The binder covered a surface of a bacterial DUF2750 domain-containing protein where a helical segment met neighboring strands and loops, presenting hydrophobic side chains among acidic and other polar ones. All structures and binding effects described here were computed, not measured.

Target sequence: MLGLKQDSIDQYNRFIEIVKKERLVWGLMSDSGWATAPSNEYEDTIIIPFWSHKAYAQRVATKEWATYKPTSIGFDEFVDSWLKGMNENGNIVGVNWNAHLIGKEIEPKDLAKDLLAK

Starting minibinder, 93 residues: SHEEIARQYLNNALGVVREAARTGKWKAAFQVISLYFFPGYYSLRRHGASAEAALEAVRRIKERLRPVVAKYGQAEALDRAYEDYDRKVRAQL

Structure prediction before any mutation:
């Protein structure tokens, strides 16, 4: 359990580092919109997952997400439009989830704060 | 362009409601449908639209969704999601 929590923390820190550097965020998109999942931590809460690398998103596009395609969002659009809107809507972000859909869940305002920090 | 931005959000929102029609999972759909109202509004504003123009564009998205969801008895649920969005955005103006 602690190793999985540390892996989630490490993947979160990697997301912050890479997204700030590359100015791109990756999600999974289909004709049905962005991929979503129920929260592992919160009742009645929908998670929208995002990844720091195209390859990370691609490796998770299996099973129920097999028809989804890695799709990028620019940094400014992600922070100023998506995270802001998700925060107003009460959605939560999944960050660099692995293929078992395990990883960090974070409020959009907190993710935005970390992405904008120096 | 503002029209292109609005069209993208509309198309994605249509995808969400069509999937809900296929699966019957309307509660889940309405938990995320505002991802096409709030981010749509903020994206238009970020790209230079006035508050009035951005609000009108999102209202048109809702109006385009309404006949689709009405076929499945979901028009009132859509109206509630839109009204919650509209109220929250207008409170910031």
């Amino acid at each position: 359990m602690l190793g999985l929590k540390q892996d989630s923390i490490d993947q979160y820190n990697r997301f912050i580092e890479i997204v700030k550097k590359e100015r791109l965020v990756w999600g999974l998109m289909s004709d049905s919109g962005w991929a979503t999942a129920p929260s592992n931590e919160y009742e009645d809460t929908i998670i929208i997952p995002f990844w720091s690398h195209k390859a990370y998103a691609q490796r998770v596009a299996t099973k129920e997400w097999a028809t989804y395609k890695p799709t990028s969002i620019g940094f400014d659009e992600f922070v100023d439009s998506w995270l802001k809107g998700m925060n107003e809507n009460g959605n939560i972000v999944g960050v660099n989830w692995n293929a078992h859909l395990i990883g960090k869940e974070i409020e959009p305002k907190d993710l935005a704060k970390d992405l904008l920090a120096k | 362009s503002h029209e292109e931005i609005a069209r993208q959000y509309l198309n994605n929102a249509l995808g969400v409601v069509r999937e809900a029609a296929r699966t019957g999972k309307w509660k889940a759909a309405f938990q995320v449908i505002s991802l096409y109202f709030f981010p749509g509004y903020y994206s238009l504003r970020r790209h230079g639209a006035s508050a009035e123009a951005a609000l009108e564009a999102v209202r048109r998205i809702k109006e385009r969704l309404r006949p689709v969801v009405a076929k499945y008895g979901q028009a009132e649920a859509l109206d509630r999601a839109y009204e919650d969005y509209d109220r929250k955005v207008r409170a910031q103006l």

Binder helix 2 made most of the contacts, covering target I46, I48, W82 and M86, while helix 1 reached target M29, S32 and W82. Each mutant was built on and compared with the reference, the best design up to that point.

## Mutant 1: F38T+K88N

Binder F38 in helix 2 lay against target G85, E88 and N89, and K88 in helix 4 grazed target E88. The pair was predicted to be neutral and was not kept. T38 still met target G85 and E88, while N88 made no lasting contact, suggesting that neither original side chain was essential.

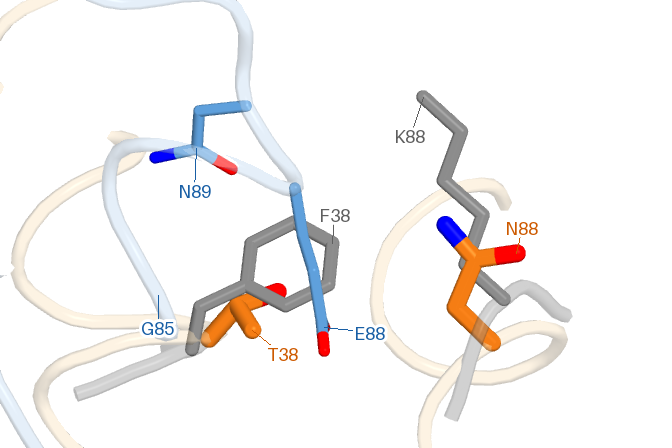
F38T+K88N near target G85, E88 and N89, with old side chains gray, new ones orange and target residues blue. These views use one predicted model apiece and draw its polar contacts as dashes; some don't hold up in repeat predictions, and the text doesn't count them.

## Mutant 2: L35W+R46H

In binder helix 2, L35 nestled against target I48, W82, M86 and N91, and R46 formed a salt bridge with target E77. The mutant ranked far lower and could not be placed reliably on the target. Tryptophan may have overfilled the site, but losing arginine's charge could also have mattered.

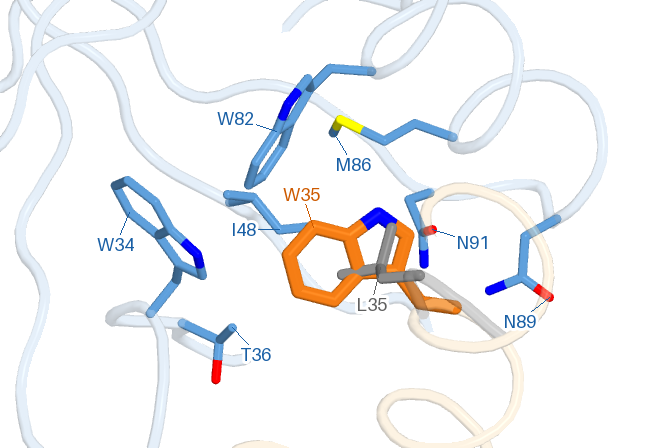
L35W among target I48, W82, M86 and N91.

## Mutant 3: Y9A+Y36R

Binder Y9 in helix 1 contacted and hydrogen-bonded to target W82, while Y36 in helix 2 rested on target W34. The calculation strongly disfavored the pair. No dependable binding geometry emerged, perhaps because both target tryptophans lost aromatic partners.

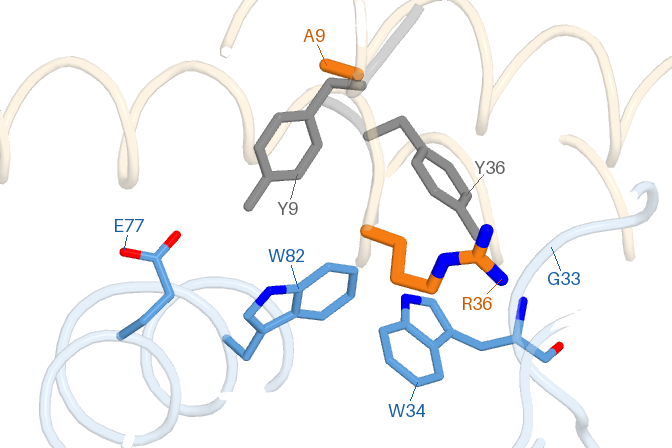
Y9A+Y36R, overlaid on the reference pose, near target W34 and W82.

## Mutant 4: Q31R

The side chain of binder Q31 in helix 2 touched target I46 and hydrogen-bonded to the backbone of target D44. The mutant was expected to be a weaker binder. R31 kept these contacts and added a salt bridge to D44, so the contacts did not explain the decline.

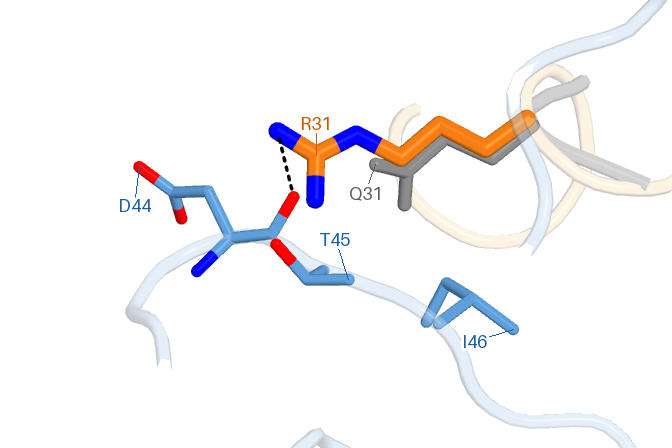
Q31R beside target D44, T45 and I46.

## Mutant 5: Q31N+Q92L

Binder Q31 hydrogen-bonded to target D44, and Q92 in helix 4 to target E88. The pair was predicted to be strongly deleterious. Both bonds disappeared, plausibly because asparagine was too short and leucine's side chain cannot hydrogen-bond, but the cost of each was not isolated.

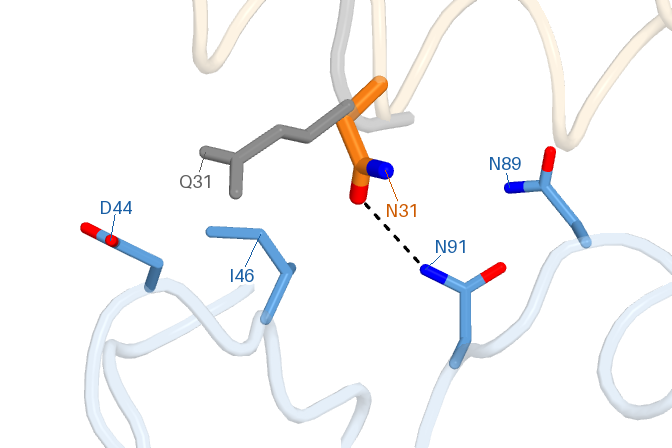
Q31N near target D44, I46, N89 and N91.

## Mutant 6: S43A

Binder S43 in helix 2 hydrogen-bonded to target E77. The mutant ranked lower. A43 only brushed target S81, and binder R46 lost its salt bridge to E77, suggesting that the hydroxyl helped organize contacts at this acidic patch.

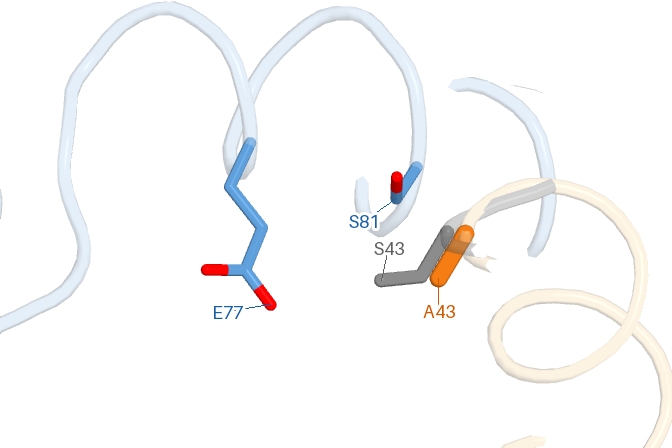
S43A beside target E77 and S81.

## Mutant 7: V32Y

Binder V32 in helix 2 sat against target I46. The calculation disfavored the mutation. Y32 additionally reached target G33, W34 and T36, hydrogen-bonding to the W34 backbone, but binder L35 lost target I48 and N91. The larger ring probably gained its contacts at the expense of the central packing.

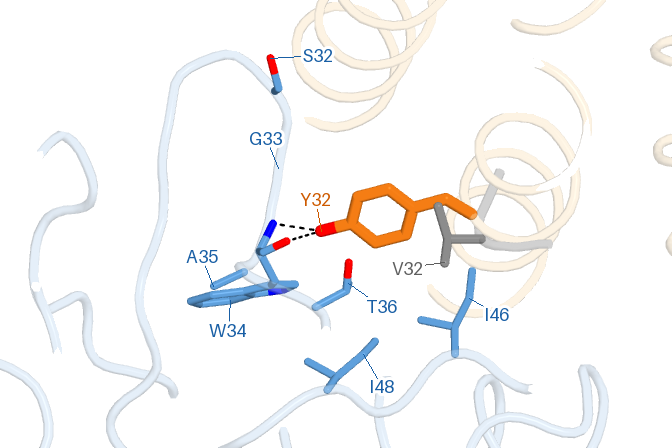
V32Y near target G33, W34, T36 and I46.

## Mutant 8: Y9F

Binder Y9 met target W82 through both packing and a hydrogen bond. The mutant was expected to be a stronger binder and became the reference. F9 kept the packing without the bond, suggesting that this site suited a plain aromatic ring better than one bearing a hydroxyl, which is costly to remove from water.

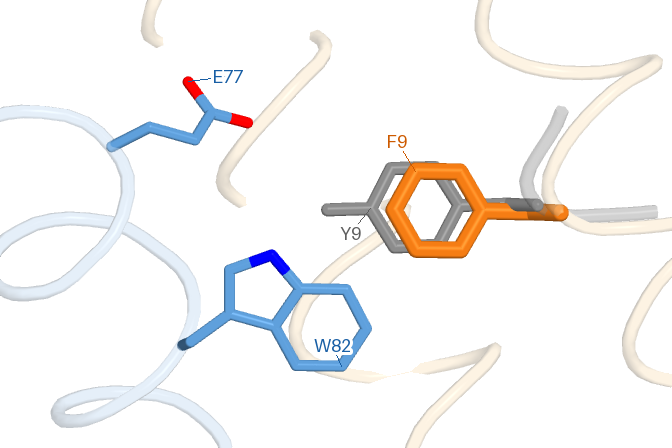
Y9F beside target E77 and W82.

## Mutant 9: Q31Y

Binder Q31 still touched target I46 and hydrogen-bonded to target D44. The mutant ranked far lower. Y31 lay against target I46 and N91 without the D44 bond, and the bulky, rigid ring may have fitted poorly between the target's loops.

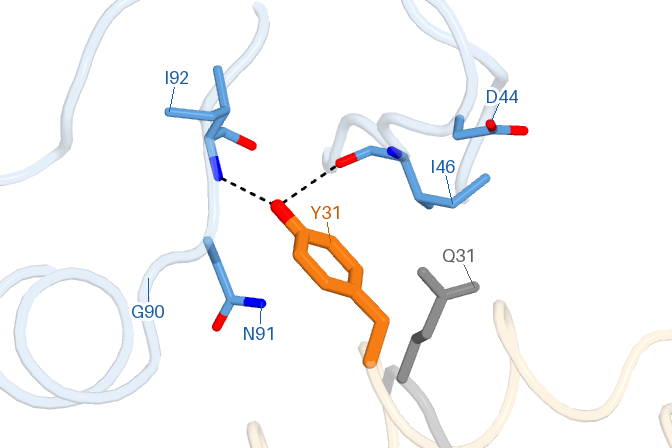
Q31Y among target D44, I46 and N91.

## Mutant 10: S34R+R46K

In the reference, binder S34 in helix 2 scarcely reached target N89, while R46 formed salt bridges with target D76, E77 and D80. The pair was predicted to be beneficial and was carried forward. R34 lay along target N89 and hydrogen-bonded to it, while K46 retained the salt bridge to D80. The longer reach of R34 may have outweighed the lost bridges, though neither mutation was tested alone.

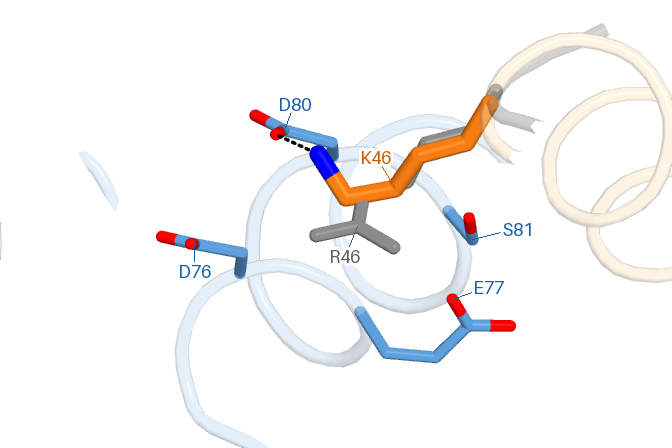
R46K near target D76, E77 and D80.

## Mutant 11: P39V

Binder P39, within helix 2, contacted target S81 and W82. The calculation strongly favored the mutant, which became the reference. V39 touched the same residues, while binder R34 gained a hydrogen bond to the target N89 backbone and binder Q31 lost its bond to target D44. Valine restored the backbone NH that proline lacks, which may have given a more regular, better seated helix.

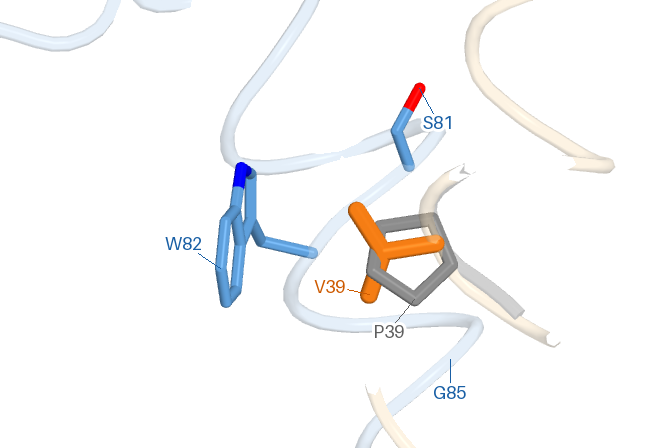
P39V beside target S81, W82 and G85.

## Mutant 12: Q31L

The side chain of binder Q31 now simply rested on target I46. The mutant ranked about level with the reference and was not kept. L31 contacted target D44 and I46 and preserved the backbone hydrogen bond to target N89. With the D44 bond already absent, a similarly sized nonpolar residue apparently sufficed.

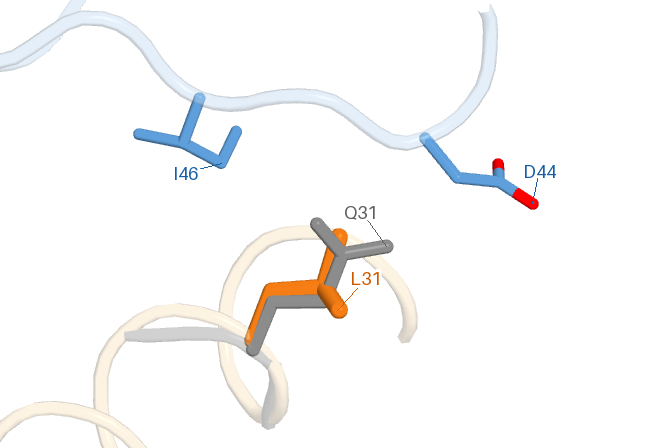
Q31L beside target D44 and I46.

## Mutant 13: G15Y+Y42E

Binder G15 in helix 1 skimmed target D31 and S32, and Y42 in helix 2 covered target S81, K84, G85 and E88. The mutant was expected to be a much weaker binder. E42 formed a salt bridge with target K84 but sat near the like-charged target E88. Y15 pressed on target D31 and S32, while binder N12 lost target M29 and binder R18 lost its hydrogen bond to the target D31 backbone. Repulsion, reduced aromatic packing and crowding could all have contributed.

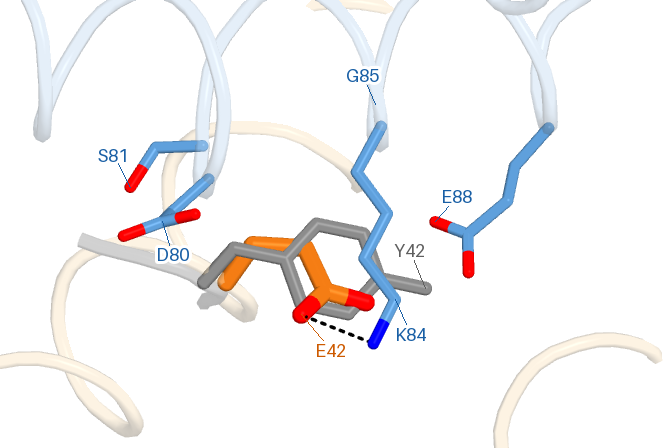
Y42E near target S81, K84, G85 and E88.

## Mutant 14: G15D

Binder G15, having no side chain, made only glancing contact with the target loop at D31 and S32. The mutation was predicted to be deleterious. D15 met both residues, and binder N12 and R18 again lost their contacts. Because the same losses accompanied tyrosine, crowding seemed a likelier cause than charge alone.

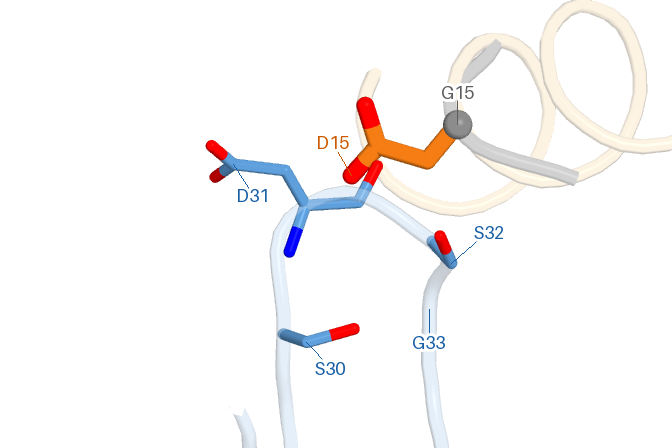
G15D beside target S30, D31, S32 and G33.

## Mutant 15: N12W+V39P

Binder N12 in helix 1 touched target M29, and V39 touched target S81 and W82. The mutant ranked lower. W12 spread across target M29, W34 and W82, and P39 kept valine's partners. Given mutant 11, the returning proline was the likely cause, and the effect of W12 itself remained unknown.

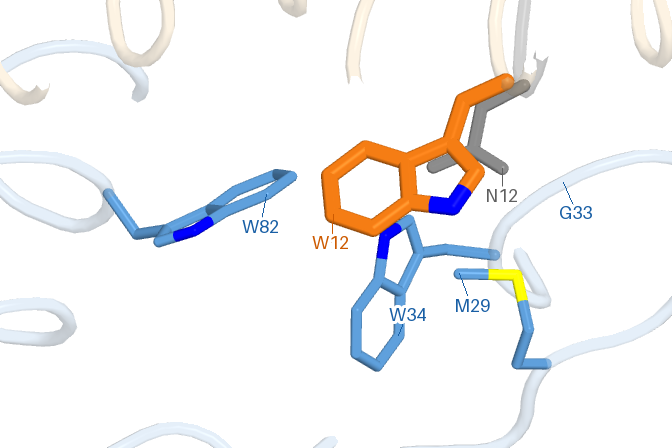
N12W among target M29, W34 and W82.

## Mutant 16: G15E+V16Y

In binder helix 1, G15 lightly touched target D31 and S32, and V16 grazed S32. The pair was heavily disfavored by the calculation. Both new side chains lay against the loop, and Y16 hydrogen-bonded to the target W34 backbone, but binder N12 and R18 lost their contacts once more. The added bulk may have displaced helix 1.

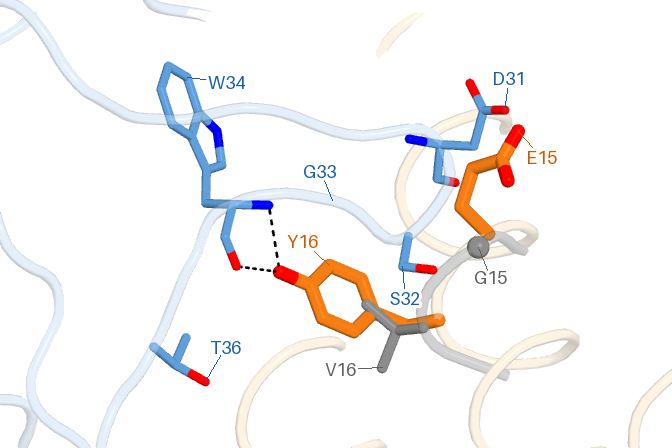
G15E+V16Y near target D31, S32, G33 and W34.

## Mutant 17: L35M+K88A

Binder L35 contacted target I48, G85, M86 and N89, while binder K88 hardly reached target E88. The pair was predicted to be neutral, and the reference stood. M35 exchanged target G85 for N91 but kept the other partners, and A88 remained peripheral. Flexible methionine apparently filled the site about as well as leucine.

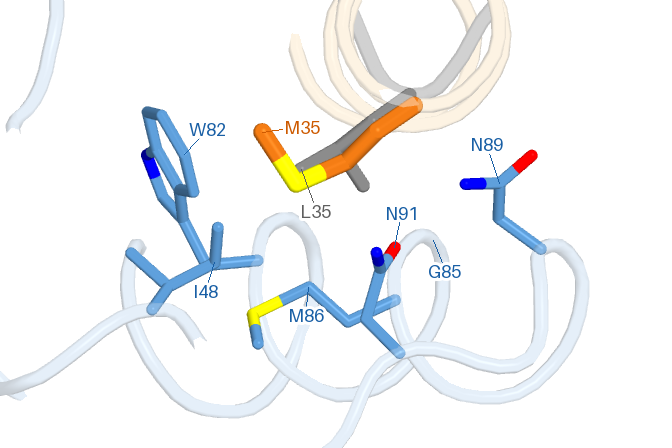
L35M among target I48, M86, N89 and N91.

## Final design and target preferences

The best design was mutant 11, which carried Y9F+S34R+P39V+R46K. It was expected to be a much stronger binder than the starting design, and its interface was predicted with confidence.

Final sequence: SHEEIARQFLNNALGVVREAARTGKWKAAFQVIRLYFFVGYYSLRKHGASAEAALEAVRRIKERLRPVVAKYGQAEALDRAYEDYDRKVRAQL

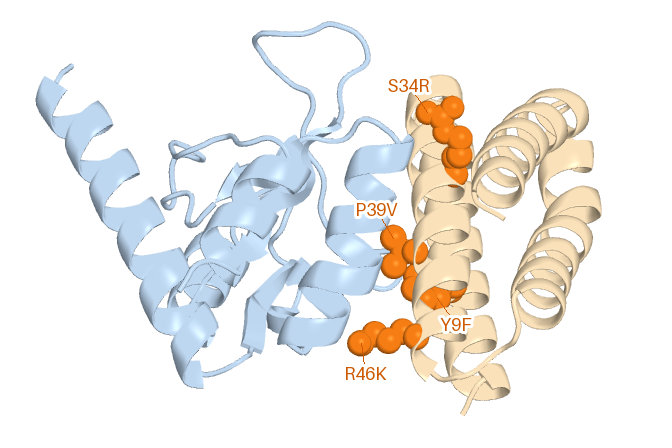
The final complex, with the target pale blue, the binder pale orange and side chains that differ from the start as orange spheres.

The predictions favored a binder whose helix 2 carried the interface, with valine rather than proline at 39, compact valine at 32, and leucine or methionine at 35 against target I48 and M86. Target W82 and W34 were met by binder aromatics, with phenylalanine preferred to tyrosine at 9, and target E77 was better matched by serine than alanine at 43. Binder R34 at target N89, K46 at target D80, and the retained Y36, Y42 and Q92 were supported only by paired mutations.

Binder position 31 accepted glutamine or leucine, while 38 and 88 tolerated the substitutions tried. The predictions argued against arginine or tyrosine at 31, tyrosine at 32, and replacing the glycine at 15 that faced the target loop. At these positions, a larger side chain added contacts of its own yet ranked lower.